The target is a HEPN domain-containing protein from Thermococcus.

Target sequence: MEVAKYSLWDMLDSLKGAEDRNDPSSGYLYHLALSRALEVYSKFLGVEIPPASKVCHLFGDKGFRKAYMFGEFPDREFVGLFLNALERSKAENLERVITHIFKRMGGFNINGWRLRTKALDSL

Starting nanobody, numbered sequentially along its chain: QVQLVESGGGLVQAGGSLRLSCTASGRTSSTSAMAWFRQAPGKERDRVSAIFSFLDSTWYHDSVKGRFTISRDNAKNTVYLQMNSLKPEDTAVYYCAAGRRTRAHSADDYDYWGQGTQVTVSS

Backbone model:
Amino acid sequence: MEVAKYSLWDMLDSLKGAEDRNDPSSGYLYHLALSRALEVYSKFLGVEIPPASKVCHLFGDKGFRKAYMFGEFPDREFVGLFLNALERSKAENLERVITHIFKRMGGFNINGWRLRTKALDSL
Amino acid sequence: QVQLVESGGGLVQAGGSLRLSCTASGRTSSTSAMAWFRQAPGKERDRVSAIFSFLDSTWYHDSVKGRFTISRDNAKNTVYLQMNSLKPEDTAVYYCAAGRRTRAHSADDYDYWGQGTQVTVSS
Repeated sequence: MEVAKYSLWDMLDSLKGAEDRNDPSSGYLYHLALSRALEVYSKFLGVEIPPASKVCHLFGDKGFRKAYMFGEFPDREFVGLFLNALERSKAENLERVITHIFKRMGGFNINGWRLRTKALDSL
Repeated sequence: QVQLVESGGGLVQAGGSLRLSCTASGRTSSTSAMAWFRQAPGKERDRVSAIFSFLDSTWYHDSVKGRFTISRDNAKNTVYLQMNSLKPEDTAVYYCAAGRRTRAHSADDYDYWGQGTQVTVSS
């Protein structure tokens, strides 16, 4: 069981609940989860984590990447999904990002996650 | 807003097969889980099977494992329950349900419901 994947999926699922309630924390949780997804996936790929203040430029502008001495991120599909999720802060777009990285990281035991969340829900 | 329409119920002899269908319409991209529940007279609704947005991962109640198969046709927004080797104890009203959250464990956690379709298994 991989703790980082469970944590990410839990953030996504909690975000969907927050969106349904119009909870003011949903935007905060969205960007925390999106940032965490980038961090987790960058570590898995063994690449430098793009700094949050520069990620749009580093992903979208080859000249900026060269000037900043930053390598090209080795998954172009992820870059597209991530930039879309930055622009459109909806849980569905975060889900596409997380689903993509989990597929690349060898899958996800959703039933194991659900059993764990059932135990935690009994608080 | 998601509407769910079930079909495929009916009367079948023990050992027979039925295939239930559930077609979703509306904001279907907002759902993370679709499930079949069943309710026999005097009983609560019990979840029979579920399918999740993550790679169409599936879950089955132990009482139906090996006999029932849930599947999805994403192009048609339709979920199927293939029910084989039916037993009289499978007799119930079968409901299609959809939820935004994948941590939905009981009936109370599902947001959208169909009208139900009767399945009757005679001995």

All structures and binding outcomes here are computed predictions, not measurements.

## Design 1: S30L, T102S, R103S

In the binder's CDR3, T102 hydrogen-bonds to target W9, D13 and R114, while R103 lies against W113 and forms a salt bridge with D121. Both become serine, and binder S30, which grazes target E92, becomes leucine.

The modelled interface deteriorates, so the starting nanobody remains the incumbent. No reliable pose emerges, but the serines probably sacrifice packing and the salt bridge.

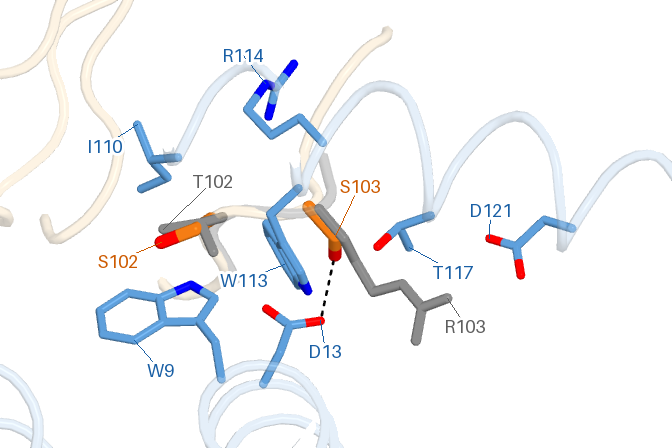
T102S and R103S near target W9, D13, W113 and D121, with old side chains gray, new ones orange and target residues blue. Each close-up shows one of several predicted models, with close polar atoms joined by dashes; some don't hold up in repeat predictions, and the text doesn't count them.

## Design 2: W59F, R101L

Binder W59 rests on target N111. Binder R101 pairs with target D13, although it also approaches the like charge of R21.

The replacements are predicted to impair binding and are dropped. With the pose uncertain, one plausible reading is that losing the salt bridge outweighs any relief from repulsion.

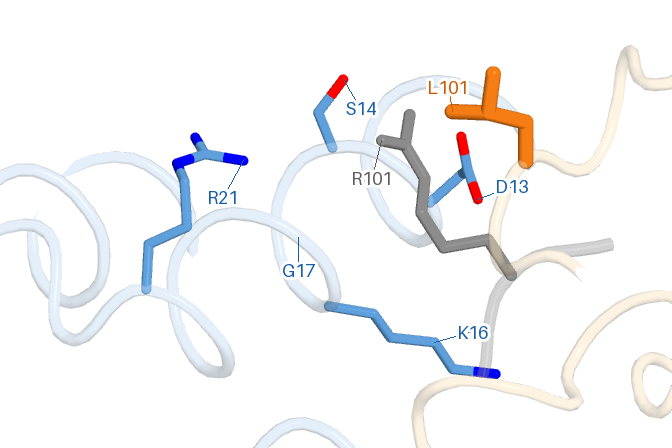
R101L beside target D13, G17 and R21.

## Design 3: L55M, T102W, R103L

Binder L55, in CDR2, contacts target K103. Binder T102 and R103 both touch target D13 and W113.

This combination is predicted to be deleterious, and the incumbent stands. The binder cannot be placed confidently. Tryptophan may be too bulky for the threonine's site, and leucine cannot pair with target D121.

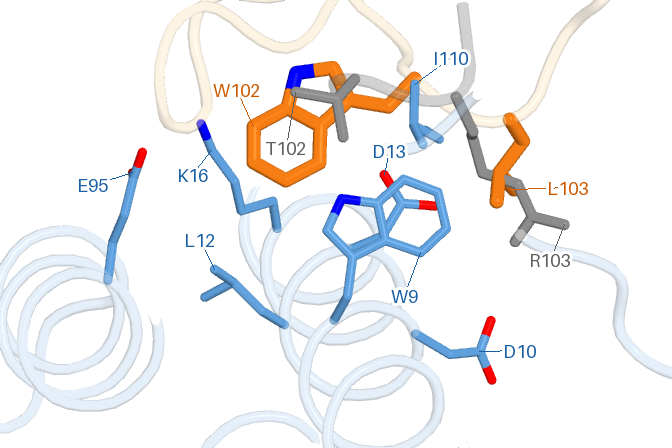
T102W and R103L near target W9, L12, D13 and K16.

## Design 4: F52Y, F54S, H105F

Binder F52 lies on target I110 and R114, and binder F54 sits among target W9, T99, F102 and F108. Binder H105 hydrogen-bonds to target R114, T117 and K118.

The modelled interface improves, making this the incumbent. Binder Y52 keeps the I110 contact, S54 hydrogen-bonds to target E95, and neighbouring L55 takes over contact with target W9 and F108. Binder F105 spreads across target W113, R114, T117 and K118. Its ring may suit the nonpolar parts of these side chains, though no replacement can be credited alone.

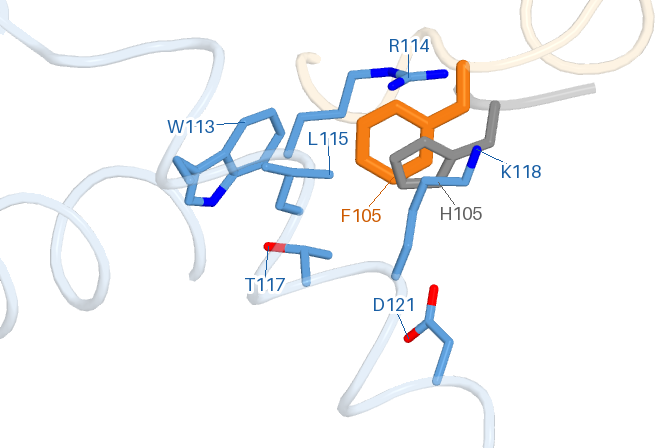
H105F against target W113, R114, T117 and K118.

## Design 5: S29R, R101N, T102L

Binder S29, in CDR1, brushes target E92. Binder R101 and T102 both hydrogen-bond to target D13, and T102 also meets W9 and L12.

Predicted binding is greatly impaired, and the design is set aside. It has no dependable pose. Removing both a positive charge and a hydroxyl may leave target D13 poorly compensated.

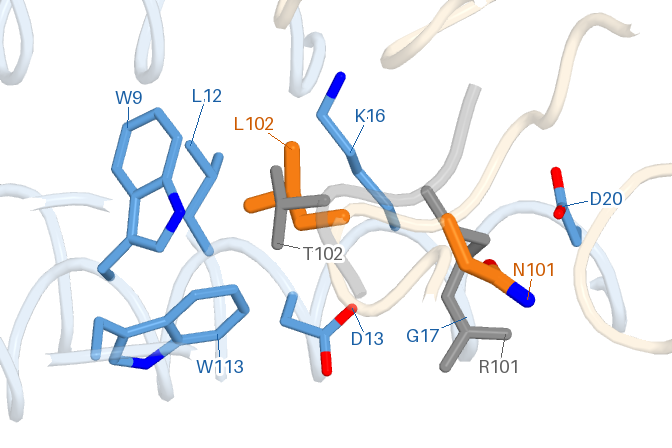
T102L and R101N around target W9, L12, D13 and K16.

## Design 6: R100I, T102P

Binder R100 forms salt bridges with target E19 and D20, while binder T102 sits against target W9, L12 and D13.

The pair is predicted to be beneficial and is carried forward. Binder I100 rests on target D20, and P102 fits against target W9, D13 and W113. Elsewhere, binder S29 gains a hydrogen bond to target E92. Proline may brace the loop while supplying compact packing, and the R100 salt bridges appear dispensable in this setting.

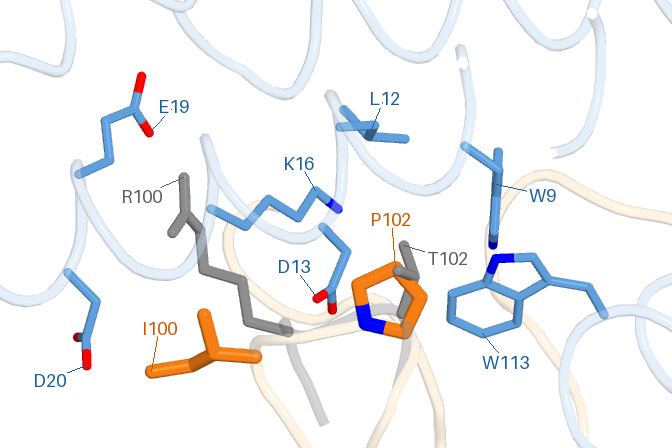
T102P and R100I with target W9, D13, E19, D20 and W113.

## Design 7: S32R, F105V

Binder S32 hydrogen-bonds to target K16, and binder F105 covers the target helix around W113 and R114.

The modelled interface deteriorates sharply, leaving the incumbent in place. No pose is trustworthy, but arginine would bring bulk and like charge toward target K16, and valine would cover less of the helix.

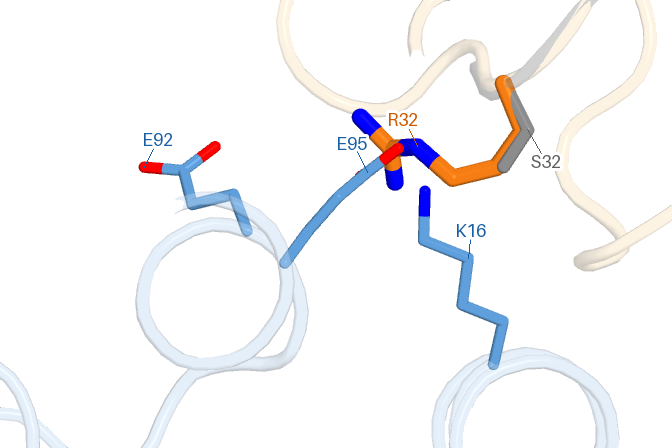
S32R laid onto the incumbent's pose, near target K16, E92 and E95.

## Design 8: T31V, R103K

Binder T31 only skims target K16. Binder R103 contacts target D13 and pairs with D121.

These replacements are predicted to be strongly deleterious and are not adopted. Yet the lysine keeps the salt bridge and adds packing on target W113 and T117. Binder V31 makes no lasting contact, and I100 parts from target D20. These small shifts do not explain so large a decline.

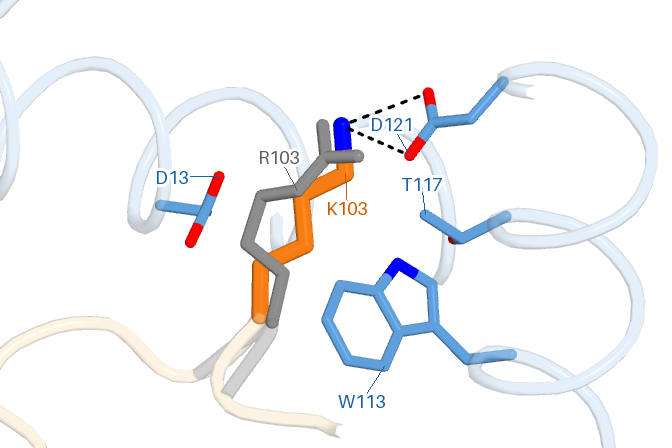
R103K among target D13, W113, T117 and D121.

## Design 9: S57L, P102K

Binder S57 touches target I110, and binder P102 nestles against target W9, D13 and W113.

The change is predicted to impair binding severely, so the incumbent holds. The binder's placement is unresolved. Despite the nearby acid D13, lysine may be too long for the proline's site.

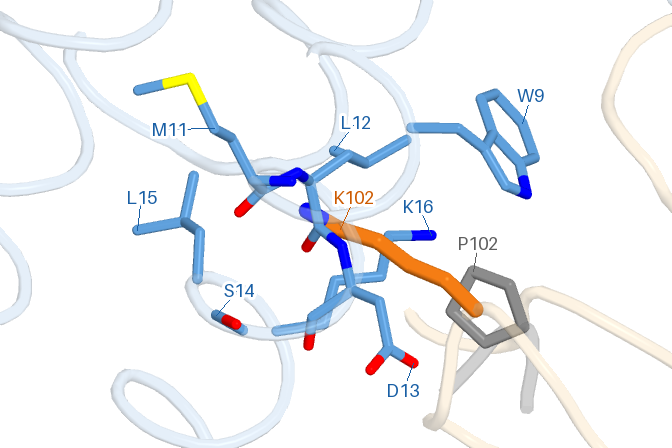
P102K laid onto the incumbent's pose, near target W9, L12, D13 and K16.

## Design 10: S29D, P102T, F105I

Binder S29 hydrogen-bonds to target E92, while binder P102 and F105 both lean on target W113.

The modelled interface deteriorates markedly, and nothing is retained. Threonine recovers its hydrogen bonds to target D13, but binder D29 has no steady partner and I105 leaves the W113 surface, merely grazing target N111. Repulsion from E92 and lost aromatic packing could both contribute.

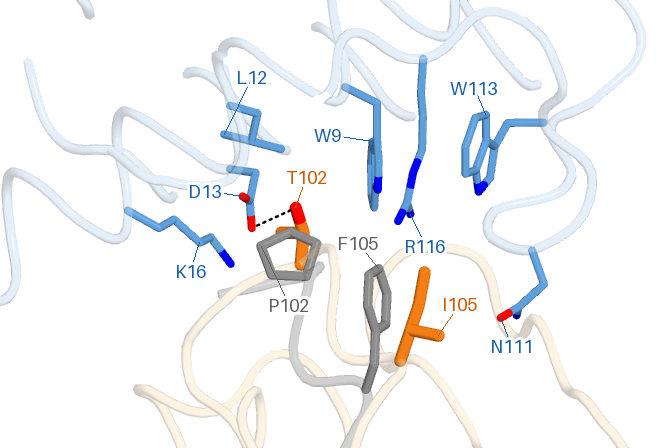
P102T and F105I with target W9, D13, N111 and W113.

## Design 11: S53I, S57I, R103K

Binder S53 lightly touches target E95, binder S57 lies on target I110, and binder R103 pairs with target D121.

Together the replacements are predicted to improve binding, giving a new incumbent. Binder I53 has no stable target contact, I57 rests on target I110, and the lysine preserves the D121 salt bridge. Binder P102 also reaches target L12 and K16. Isoleucine plausibly matches nonpolar I110 better than serine does. Since R103K also appears in design 8, the accompanying replacements probably account for the opposite outcomes.

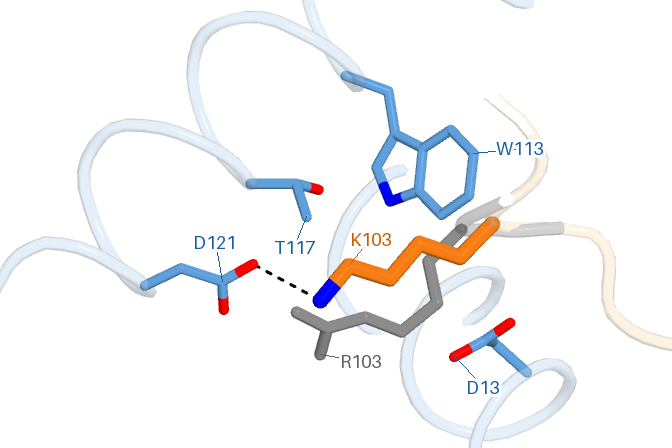
R103K beside target D13, W113, T117 and D121.

## Design 12: S54W, G99A

Binder S54 hydrogen-bonds to target E95, whereas binder G99 makes no persistent target contact.

The modelled interface improves, and both replacements join the incumbent. Binder W54 lies along target E95, R96 and T99, with a backbone hydrogen bond to target K103. CDR1 gains hydrogen bonds to target K16, E95 and R96. The broad indole may seat the binder better on this helix, although binder A99, still without a steady contact, could help by restricting CDR3.

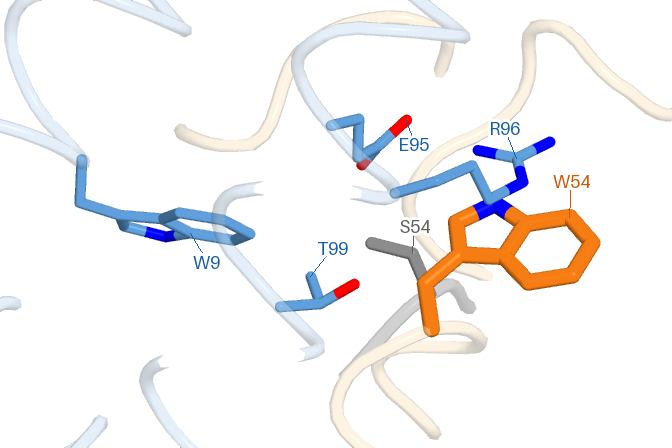
S54W against target E95, R96 and T99.

## Design 13: R27L, Y52H, F105L

Binder R27 forms a salt bridge with target E92. Binder Y52 covers target I110, and binder F105 covers target W113 and R114.

The predicted effect is strongly deleterious, and the incumbent is unchanged. No convincing pose is found. Losing a charge pair while shrinking two aromatic side chains is a likely cause.

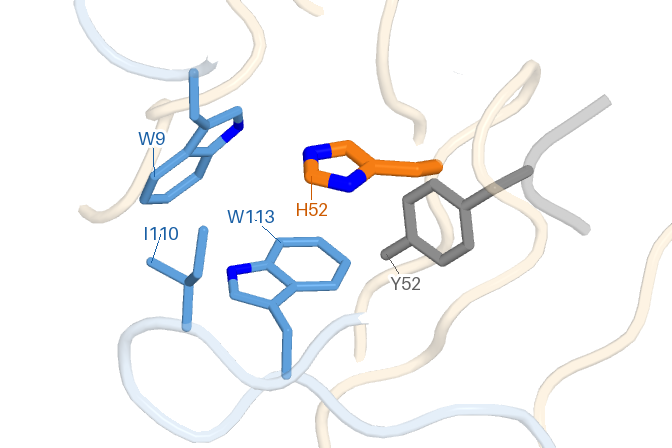
Y52H near target W9, I110 and W113.

## Design 14: S29N, L55I, I100T

Binder S29 hydrogen-bonds to target E92 and R96, and binder L55 sits among target W9, T99, F102 and F108. The backbone of binder I100 hydrogen-bonds to target K16.

The modelled interface deteriorates greatly, and the design is discarded. The backbone bonds survive, but binder N29 loses target E92 and I55 loses target W9. Leucine's shape may matter here, since isoleucine is similarly hydrophobic but branches nearer the backbone.

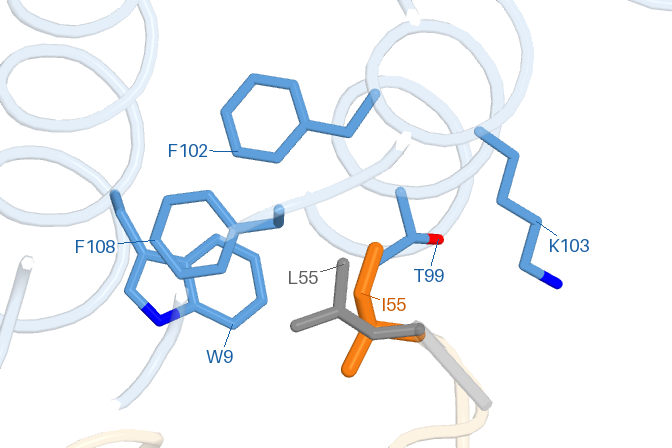
L55I among target W9, T99, F102 and F108.

## Design 15: D56R, I57S

Binder D56 forms a salt bridge with target K103, and binder I57 contacts target F108 and I110.

The pair is predicted to impair binding and is not kept. Binder R56 scarcely reaches the target lysine, and S57 retains only the I110 contact. Charge reversal and reduced nonpolar packing probably outweigh the contacts gained elsewhere.

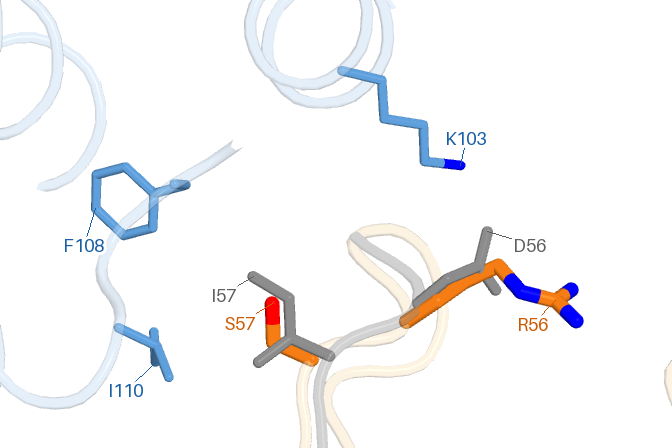
I57S and D56R beside target K103, F108 and I110.

## Design 16: I57S, P102T, F105N

Three nonpolar binder residues turn polar. I57 touches target F108 and I110, P102 touches target W9, L12 and D13, and F105 touches target W113 and R114.

Predicted binding suffers heavily, and the incumbent stays. Binder T102 hydrogen-bonds to target W9 and D13, and N105 to target R114, while S57 makes only glancing contact. The new hydrogen bonds apparently cannot make up for the lost packing.

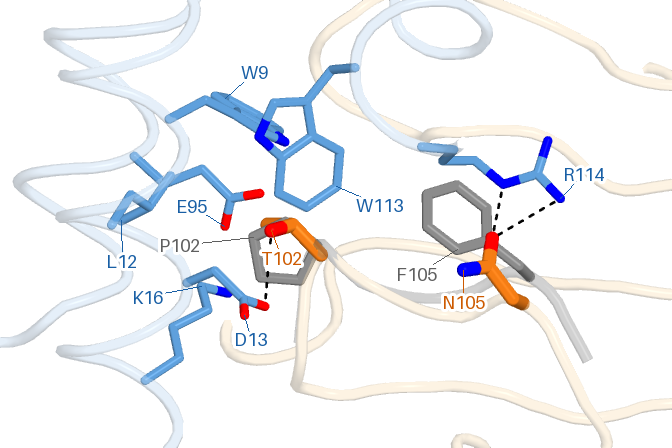
P102T and F105N with target W9, D13, W113 and R114.

## The best design

Design 12 is the best overall, with a confidently modelled interface and predicted binding far better than the starting nanobody's. It carries F52Y, S53I, F54W, S57I, G99A, R100I, T102P, R103K and H105F.

Final sequence: QVQLVESGGGLVQAGGSLRLSCTASGRTSSTSAMAWFRQAPGKERDRVSAIYIWLDITWYHDSVKGRFTISRDNAKNTVYLQMNSLKPEDTAVYYCAAAIRPKAFSADDYDYWGQGTQVTVSS

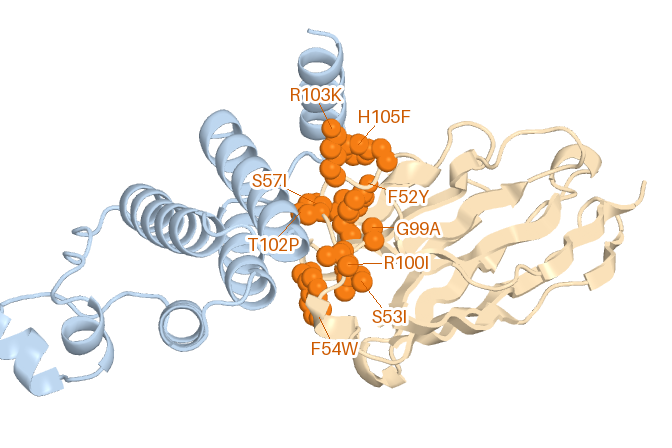
The final complex, with the target pale blue, the binder pale orange and side chains that differ from the start as orange spheres.

## What this target wants

Because replacements always come in groups, preferences at single positions are inferences. In the binder's CDR3, the predictions favor compact proline at 102 against target W9, L12 and D13, and phenylalanine at 105 over target W113 and R114. They also favor arginine at 101 for target D13, and lysine or arginine at 103 for target D121.

In CDR2, they favor aromatic residues at 52 and 54, leucine at 55 and isoleucine at 57, together covering target W9, T99, F102, F108 and I110. Polar partners complete the interface: binder D56 for target K103, binder R27 and S29 for target E92, and a small serine at binder 32 for target K16 and E95.

The predictions argue against long or bulky side chains at binder 102, nonaromatic ones at 105, loss of positive charge at 101 or 103, and like charges facing target K16, E92 or K103.